Client: What is the target, and where is the site?

Consultant: It is an XRE family transcriptional regulator from unclassified Caudoviricetes, possibly a single domain of it. The site combines its N-terminal stretch and adjoining helix with a later loop and helix.

Client: The target sequence is: MKLMSVGELLKDGYLEPSGMSLNELASKLEVSPSSLSRVITGKSVLTVEMAIKLESVWPRKAYTWLHHQLKHQLQEVGYYD

The starting nanobody is: QVKLEESGGGLVQAGRSLRLSCAASEHIDSFESMGWFRQAPGKERESVAVIDLPLDSTSYADSVKGRFTISRDNAKKTLYLQMNSLKPEDTAVYYCAALGYYSGSKWSWGQGTQVTVSS

Predicted complex (target, then binder):
Amino acid sequence: MKLMSVGELLKDGYLEPSGMSLNELASKLEVSPSSLSRVITGKSVLTVEMAIKLESVWPRKAYTWLHHQLKHQLQEVGYYD
Amino acid sequence: QVKLEESGGGLVQAGRSLRLSCAASEHIDSFESMGWFRQAPGKERESVAVIDLPLDSTSYADSVKGRFTISRDNAKKTLYLQMNSLKPEDTAVYYCAALGYYSGSKWSWGQGTQVTVSS
């Protein structure tokens, strides 16, 4: 079974349940909406800086976001078979 | 579907404690995250405490830090919330929730348990 990407985790686990728009979240994170959209769709990685910024919106710790991203990235290249 | 059943709510005086329990139909380690959320009348549901299970990382809303503790008992498939030094502003319906690992997962929710803190 395919793990959630960190973008899916952010979108389906946090953004959509919160009722915020992408533009509202981008504003809170002080990033462009296109930069945030690229992370959500998996076209860009979640950076350490953005992971830290997420702590200003949700209490989830930055390192748990980054750990999830790492597991998904390893699965995508077949590390776990 | 995961079934989650909360218990332990009630009416308590400010300054007192309650312990909430959440019985899960699946092994706790099968989830990416579990947590407690609350919704006061006329307010949006908010995160109270979450455990991110792969790293056993706990996170708390600022309003409850130092007073509430999330914990779990894997053998009993149970998540707990120890709520100390309760304040009237903690009055809400408290929900247990769990998020799966896999693409397409969404939070599953219990039916909630009422906590009412009188002054």
């Amino acid at each position: 079974m395919k793990l959630m990407s960190v973008g899916e985790l952010l979108k389906d686990g946090y953004l959509e349940p919160s009722g915020m728009s992408l533009n509202e979240l981008a504003s809170k994170l002080e990033v462009s909406p296109s930069s945030l959209s690229r992370v959500i769709t998996g076209k860009s990685v979640l950076t350490v800086e953005m992971a830290i910024k997420l702590e200003s919106v949700w209490p989830r710790k930055a390192y748990t976001w980054l750990h999830h991203q790492l597991k998904h990235q390893l699965q995508e290249v077949g590390y776990y078979d | 579907q995961v079934k989650l059943e909360e218990s332990g709510g009630g009416l308590v005086q400010a300054g007192r404690s309650l312990r909430l329990s959440c019985a899960a139909s699946e092994h706790i380690d099968s989830f990416e995250s579990m947590g407690w959320f609350r919704q006061a009348p006329g307010k949006e549901r908010e995160s109270v405490a979450v455990i991110d299970l792969p790293l056993d990382s706990t996170s708390y809303a600022d309003s409850v830090k130092g007073r509430f503790t999330i914990s779990r008992d894997n053998a009993k498939k149970t998540l707990y919330l120890q709520m100390n030094s309760l304040k009237p502003e903690d009055t809400a319906v408290y929900y247990c929730a769990a998020l799966g690992y896999y693409s397409g997962s969404k939070w599953s929710w219990g039916q909630g348990t009422q906590v009412t803190v009188s002054s």

How should I read your answers?

Consultant: Every structure and binding effect here is computed rather than measured. Numbering is sequential along each chain, not an antibody scheme. Each mutant is compared with the baseline, the best design so far.

Client: What about asparagine in place of Asp52? That CDR2 aspartate rests against the target's Arg60 and Thr64 and forms a salt bridge with the arginine.

Consultant: Predicted affinity rises, and this becomes the baseline. Asn52 keeps only the Thr64 contact. Binder Thr58 gains a backbone hydrogen bond to target Lys61, and binder Ser103 bonds to the target's Leu3 backbone, while binder Ser59 loses its bond to target Pro59. These shifts may outweigh the lost salt bridge.

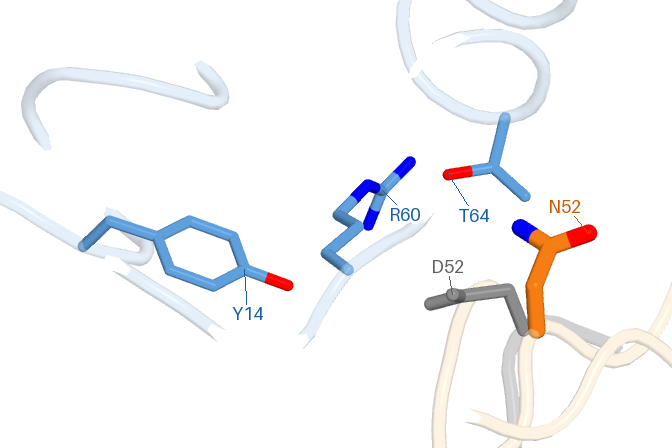
Asparagine (orange) in place of Asp52 (gray), with target Tyr14, Arg60 and Thr64 in blue. Each close-up shows one of several predicted models, with close polar atoms joined by dashes; the description keeps to bonds found in a majority of the models.

Client: And tyrosine in place of Ser57, a CDR2 residue that touches and hydrogen-bonds to target Tyr63?

Consultant: That is expected to hurt badly. The ring lies against target Lys61, Tyr63 and Thr64, but the serine's hydrogen bond disappears, as do those just gained by binder Thr58 and Ser103. Its bulk may unsettle the surrounding fit.

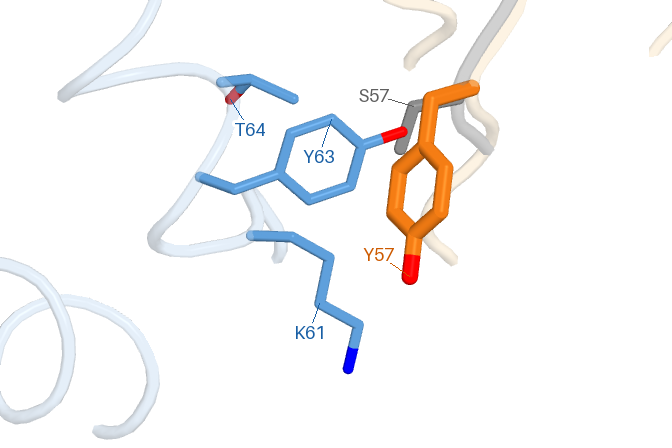
Tyrosine in place of Ser57, beside target Lys61, Tyr63 and Thr64.

Client: In CDR3, Ser103 pairs backbone to backbone with target Lys2 and hydrogen-bonds to the target's Glu8 and Leu3 backbone. What does proline in its place do?

Consultant: Predicted affinity falls steeply. Proline touches target Leu3 and Met4 but makes none of those bonds. Lacking both an amide hydrogen and a hydroxyl, it is probably ill suited to pairing with this stretch.

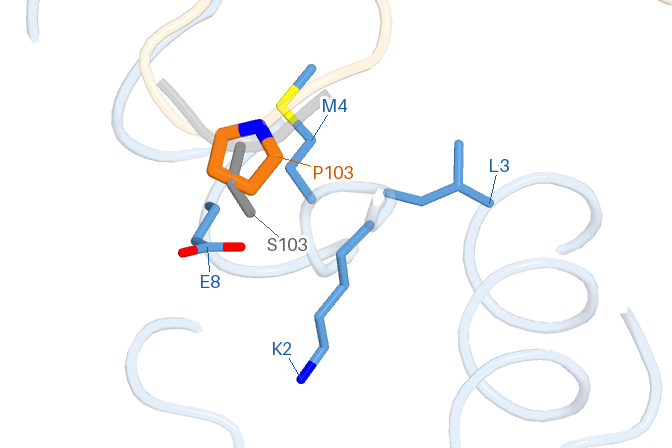
Proline in place of Ser103, with target Lys2, Leu3, Met4 and Glu8.

Client: How about arginine in place of Ser59? In the baseline, this CDR2 serine sits against target Pro59 and bonds to the target's Lys61 backbone.

Consultant: It is predicted to diminish binding greatly. No reliable arrangement of the complex emerges, so new contacts are unknown. A long, positive side chain may fit poorly beside a target loop carrying Arg60 and Lys61.

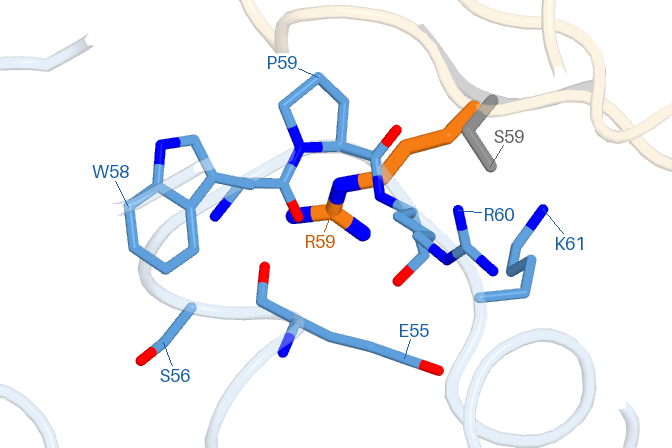
Arginine in place of Ser59, overlaid on the earlier pose near target Trp58, Pro59, Arg60 and Lys61.

Client: Consider serine in place of Val50, tyrosine in place of Ser59 and glutamate in place of Tyr102. In CDR2, Val50 grazes target Pro59 and Ser59 holds that same loop; in CDR3, Tyr102 covers target Met1, Lys2 and Leu3.

Consultant: Predicted affinity drops sharply, and the binder's placement becomes uncertain. Crowding at the loop or losing aromatic cover of the target's N-terminus could be responsible, but the effects cannot be separated.

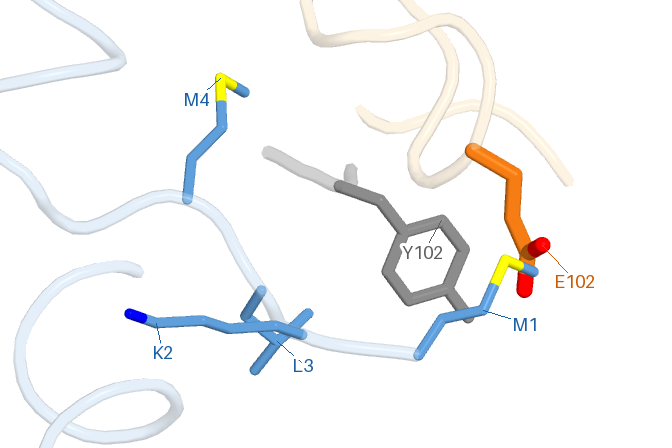
Glutamate in place of Tyr102, overlaid on the earlier pose with target Met1 through Met4.

Client: What about phenylalanine alone in place of Ser59, the serine that meets target Pro59 and Lys61?

Consultant: This is expected to hurt severely, again without a trustworthy pose. Since both charged and aromatic replacements fare poorly, size or the loss of the serine's hydrogen bond is a likelier cause than charge alone.

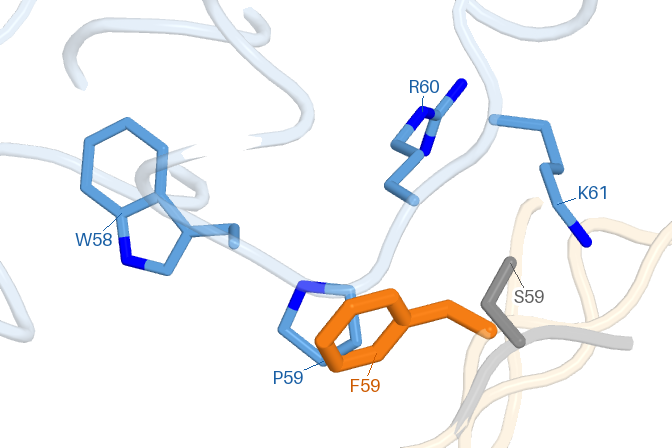
Phenylalanine in place of Ser59, overlaid on the earlier pose with target Trp58 through Lys61.

Client: Suppose CDR3 takes serine in place of Tyr101, arginine in place of Ser103 and arginine in place of Lys106. Tyr101 touches target Leu3 and pairs with the target's Met4 backbone. Ser103 bonds to target Lys2, Leu3 and Glu8, while Lys106 has no lasting contact.

Consultant: The combination is predicted to boost binding and becomes the baseline. The backbone bonds to target Met4 and Lys2 survive. Arg103 lies along target Lys2 and Glu8, forming a salt bridge with the latter, and Arg106 forms one with target Asp12. Matching these acidic helix residues plausibly explains the gain, though no single mutation can be credited.

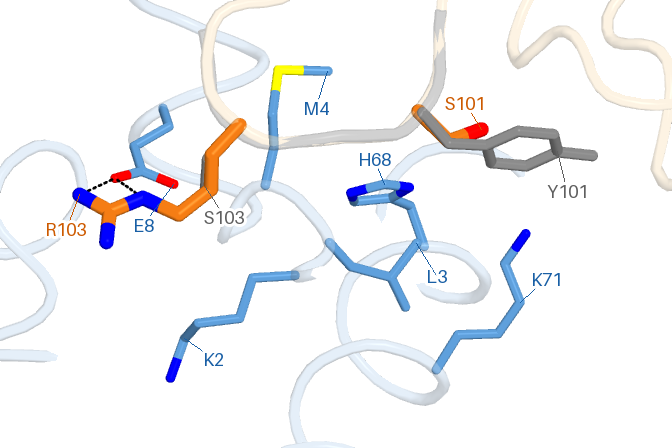
Arginine in place of Ser103 and serine in place of Tyr101, near target Lys2, Leu3, Met4 and Glu8.

Client: And methionine in place of Ser57, the hydrogen-bond partner of target Tyr63?

Consultant: Predicted affinity is essentially unchanged, so the baseline keeps serine. Methionine gives up the bond but nestles against target Tyr63 and Thr64. A flexible chain may repay that loss in a way the rigid tyrosine cannot.

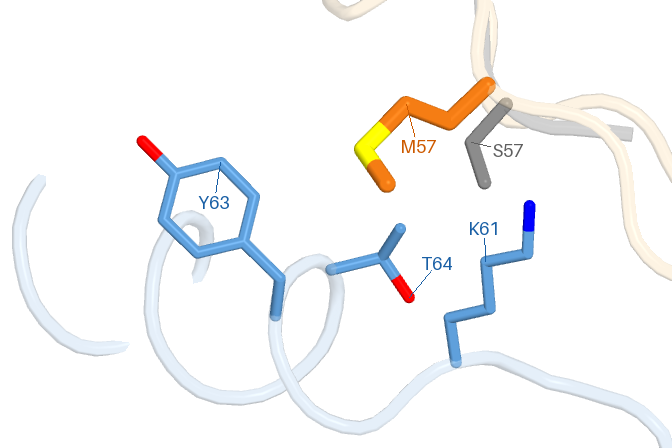
Methionine in place of Ser57, beside target Lys61, Tyr63 and Thr64.

Client: What of aspartate in place of Asn52, phenylalanine in place of Ser101 and proline in place of Arg103? The current residues meet, respectively, the target's Thr64, its Met4 backbone, and its Lys2 and Glu8.

Consultant: Together they are predicted to diminish binding substantially. Asp52 bridges to target Arg60 and Phe101 touches target Leu3, but Pro103 loses the Lys2 backbone bond and the Glu8 salt bridge. Proline is the main suspect, given its earlier effect alone.

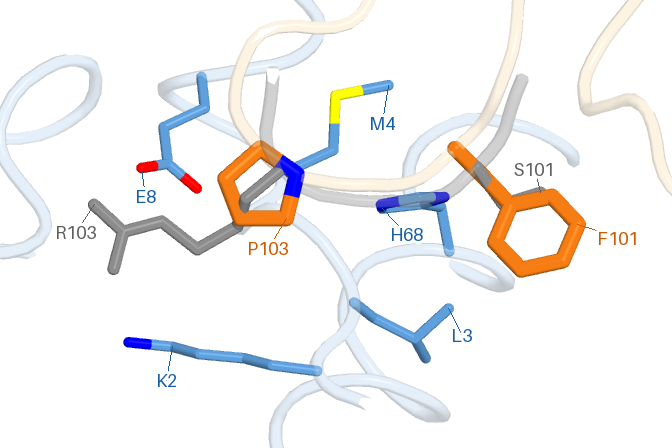
Proline in place of Arg103 and phenylalanine in place of Ser101, near target Lys2, Leu3, Met4 and Glu8.

Client: And just aspartate in place of Asn52, which rests on target Thr64?

Consultant: Predicted affinity rises, making this the baseline. The salt bridge to target Arg60 returns, and binder Glu32 gains a hydrogen bond to target His68, although some other contacts lapse. This undoes the first mutation, so the preference here apparently depends on the CDR3 sequence. The contacts do not show why.

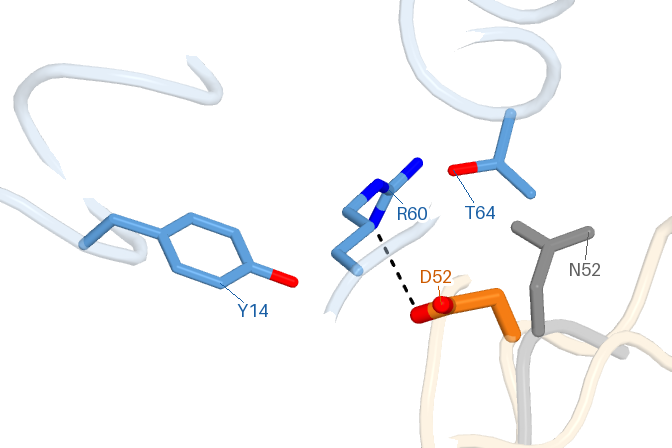
Aspartate in place of Asn52, with target Tyr14, Arg60 and Thr64.

Client: Take proline in place of Arg103, asparagine in place of Gly104 and lysine in place of Arg106. The arginines engage target Lys2, Glu8 and Asp12; the glycine has no consistent partner.

Consultant: That mutant is expected to hurt greatly, and its docking is too uncertain to describe. Proline probably disrupts the backbone pairing again, though the other mutations may contribute.

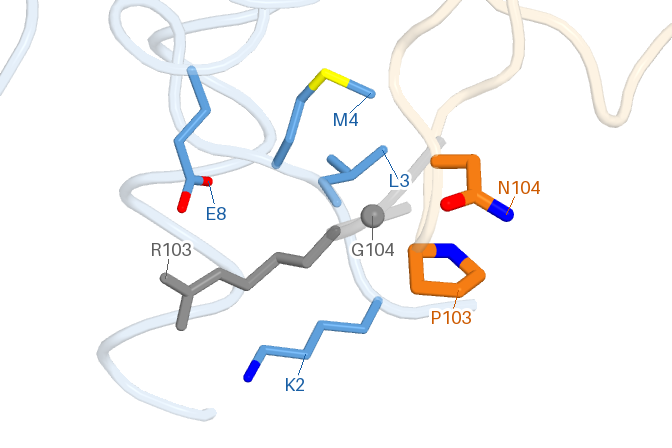
Proline in place of Arg103 and asparagine in place of Gly104, with target Lys2, Leu3, Met4 and Glu8.

Client: How about tyrosine in place of Pro54, threonine in place of Tyr102 and lysine in place of Arg103? Pro54, in CDR2, skims target His67 and Lys71. Tyr102 covers target Met1 through Leu3, and Arg103 holds target Lys2 and Glu8.

Consultant: Predicted affinity falls a long way. Tyr54 settles against His67 and Lys71, and Lys103 keeps the arginine's kinds of contact, but Thr102 no longer reaches Leu3. Binder Glu32 also loses its bond to target His68. Losing the ring at 102 may matter, but it is not isolated.

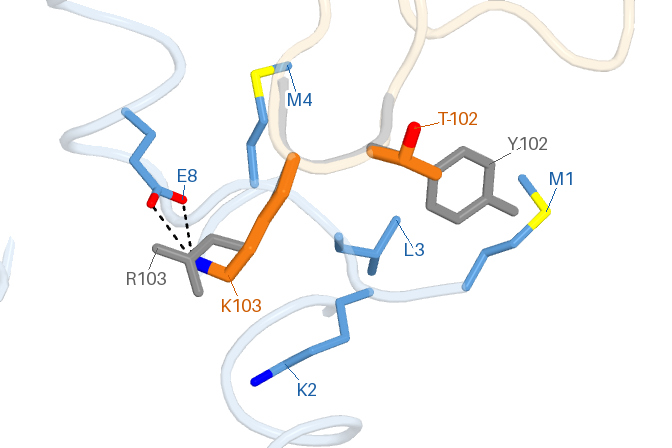
Lysine in place of Arg103 and threonine in place of Tyr102, with target Met1 through Met4 and Glu8.

Client: Trp107 in CDR3 lies against target Gly13 and hydrogen-bonds to its backbone. What happens with tyrosine in its place?

Consultant: It is predicted to diminish binding drastically, leaving no dependable pose. Glycine leaves the helix backbone exposed, and tryptophan's broad ring can cover such a spot while donating a hydrogen bond. Tyrosine probably cannot do both in the same geometry.

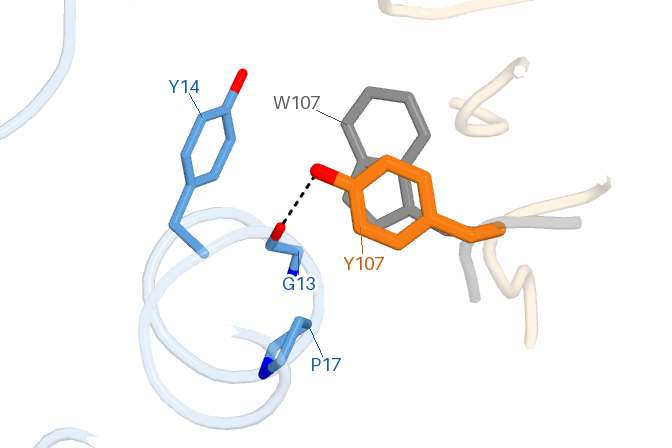
Tyrosine in place of Trp107, near target Gly13, Tyr14 and Pro17.

Client: What about leucine in place of Tyr102, lysine in place of Ser105 and leucine in place of Arg106? They currently contact the target's Met1 through Leu3, Met4 and Asp12, respectively.

Consultant: A large fall in affinity is predicted. Leu102 loses target Lys2, Lys105 scarcely reaches Met4, and Leu106 touches Asp12 without a salt bridge. Any of these losses could contribute.

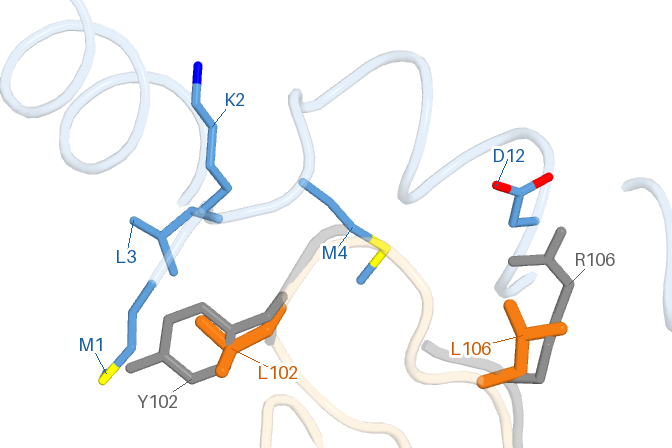
Leucines in place of Tyr102 and Arg106, with target Met1 through Met4 and Asp12.

Client: Consider histidine in place of Ser33, histidine in place of Tyr102 and lysine in place of Arg103. Ser33, in CDR1, hydrogen-bonds to target Arg60; the others hold the target's N-terminus and Glu8.

Consultant: This is expected to hurt considerably. His102 and Lys103 retain most contacts. His33 keeps the bond and presses against Arg60, while binder Asp52 loses its salt bridge there. His33 may be displacing that partnership, though the other mutations cannot be cleared.

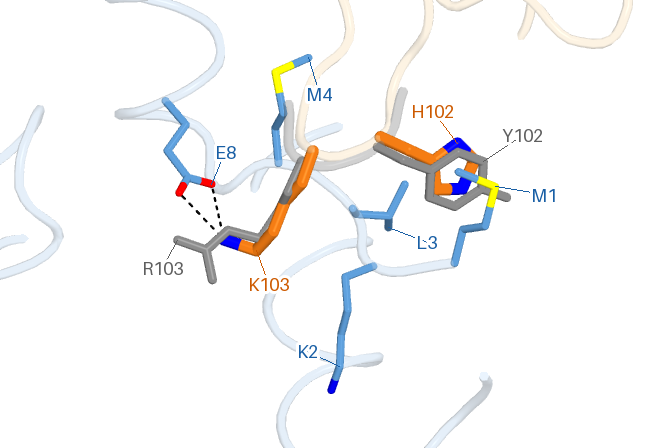
Lysine in place of Arg103 and histidine in place of Tyr102, with target Met1 through Met4 and Glu8.

Client: And isoleucine in place of Ser105, which sits against target Met4?

Consultant: Predicted affinity falls sharply. Although more hydrophobic, isoleucine only brushes Met4, and binder Arg103 stops lying against target Lys2. Lysine at 105 also loosens the Met4 contact, suggesting that this part of CDR3 needs a small residue to sit close.

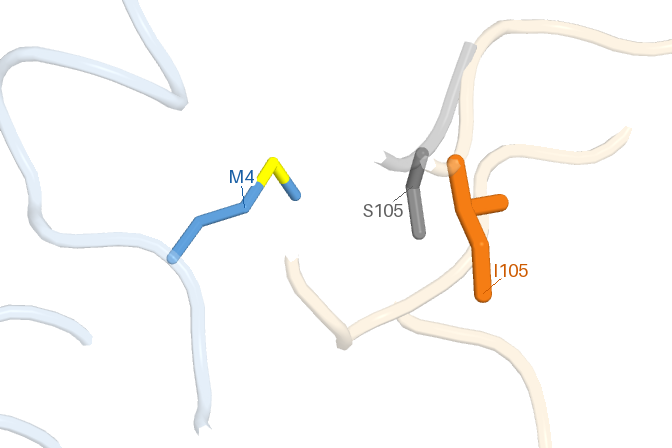
Isoleucine in place of Ser105, beside target Met4.

Client: What of leucine in place of Glu32, tyrosine in place of Ser101 and serine in place of Arg103? Glu32, in CDR1, bridges to target Arg60 and bonds to target His68. Ser101 pairs with target Met4, and Arg103 with target Lys2 and Glu8.

Consultant: The mutant is predicted to diminish binding greatly. Leu32 trades its polar contacts for target Leu9, Tyr101 regains target Leu3, and Ser103 offers Glu8 only a hydrogen bond. The backbone pairing persists, so the lost salt bridges are a plausible cause, in unknown shares.

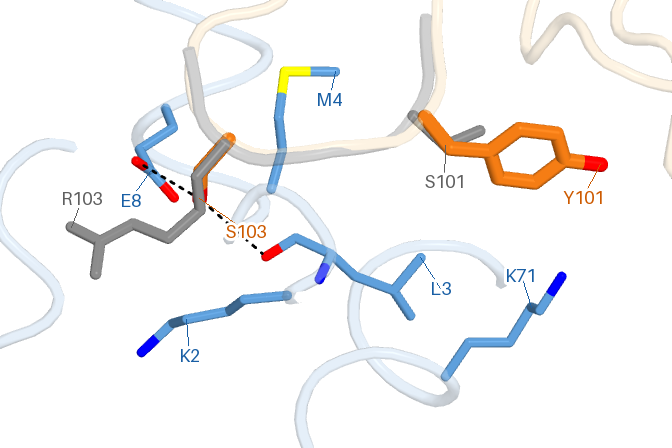
Serine in place of Arg103 and tyrosine in place of Ser101, near target Lys2, Leu3, Met4 and Glu8.

Client: Which design is best overall?

Consultant: It carries serine in place of Tyr101, arginine in place of Ser103 and arginine in place of Lys106, with Asp52 restored. Its predicted binding is far better than the starting design's, and its interface is modelled with confidence.

Its sequence is: QVKLEESGGGLVQAGRSLRLSCAASEHIDSFESMGWFRQAPGKERESVAVIDLPLDSTSYADSVKGRFTISRDNAKKTLYLQMNSLKPEDTAVYYCAALGSYRGSRWSWGQGTQVTVSS

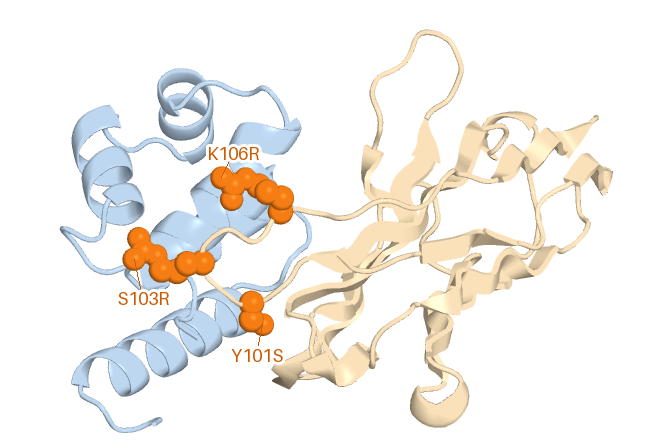
The final complex, with the target pale blue, the binder pale orange and side chains that differ from the start as orange spheres.

Client: So what does this target want from a binder?

Consultant: The predictions favor a CDR3 whose backbone at 101 and 103 pairs with target Met4 and Lys2. They favor arginines at 103 and 106 facing target Glu8 and Asp12, supported as a set with Ser101. Tryptophan suits 107, over target Gly13, and small serines suit 59 and 105.

They also favor keeping binder Tyr102 over the target's N-terminus and binder Glu32 and Ser33 around target Arg60, though that evidence comes from combined mutations. With this CDR3, aspartate is preferred at 52, while 57 accepts serine or methionine. The changes predicted to hurt, and so to avoid, are proline at 103, bulky residues at 59 or 105, and tyrosine at 57 or 107.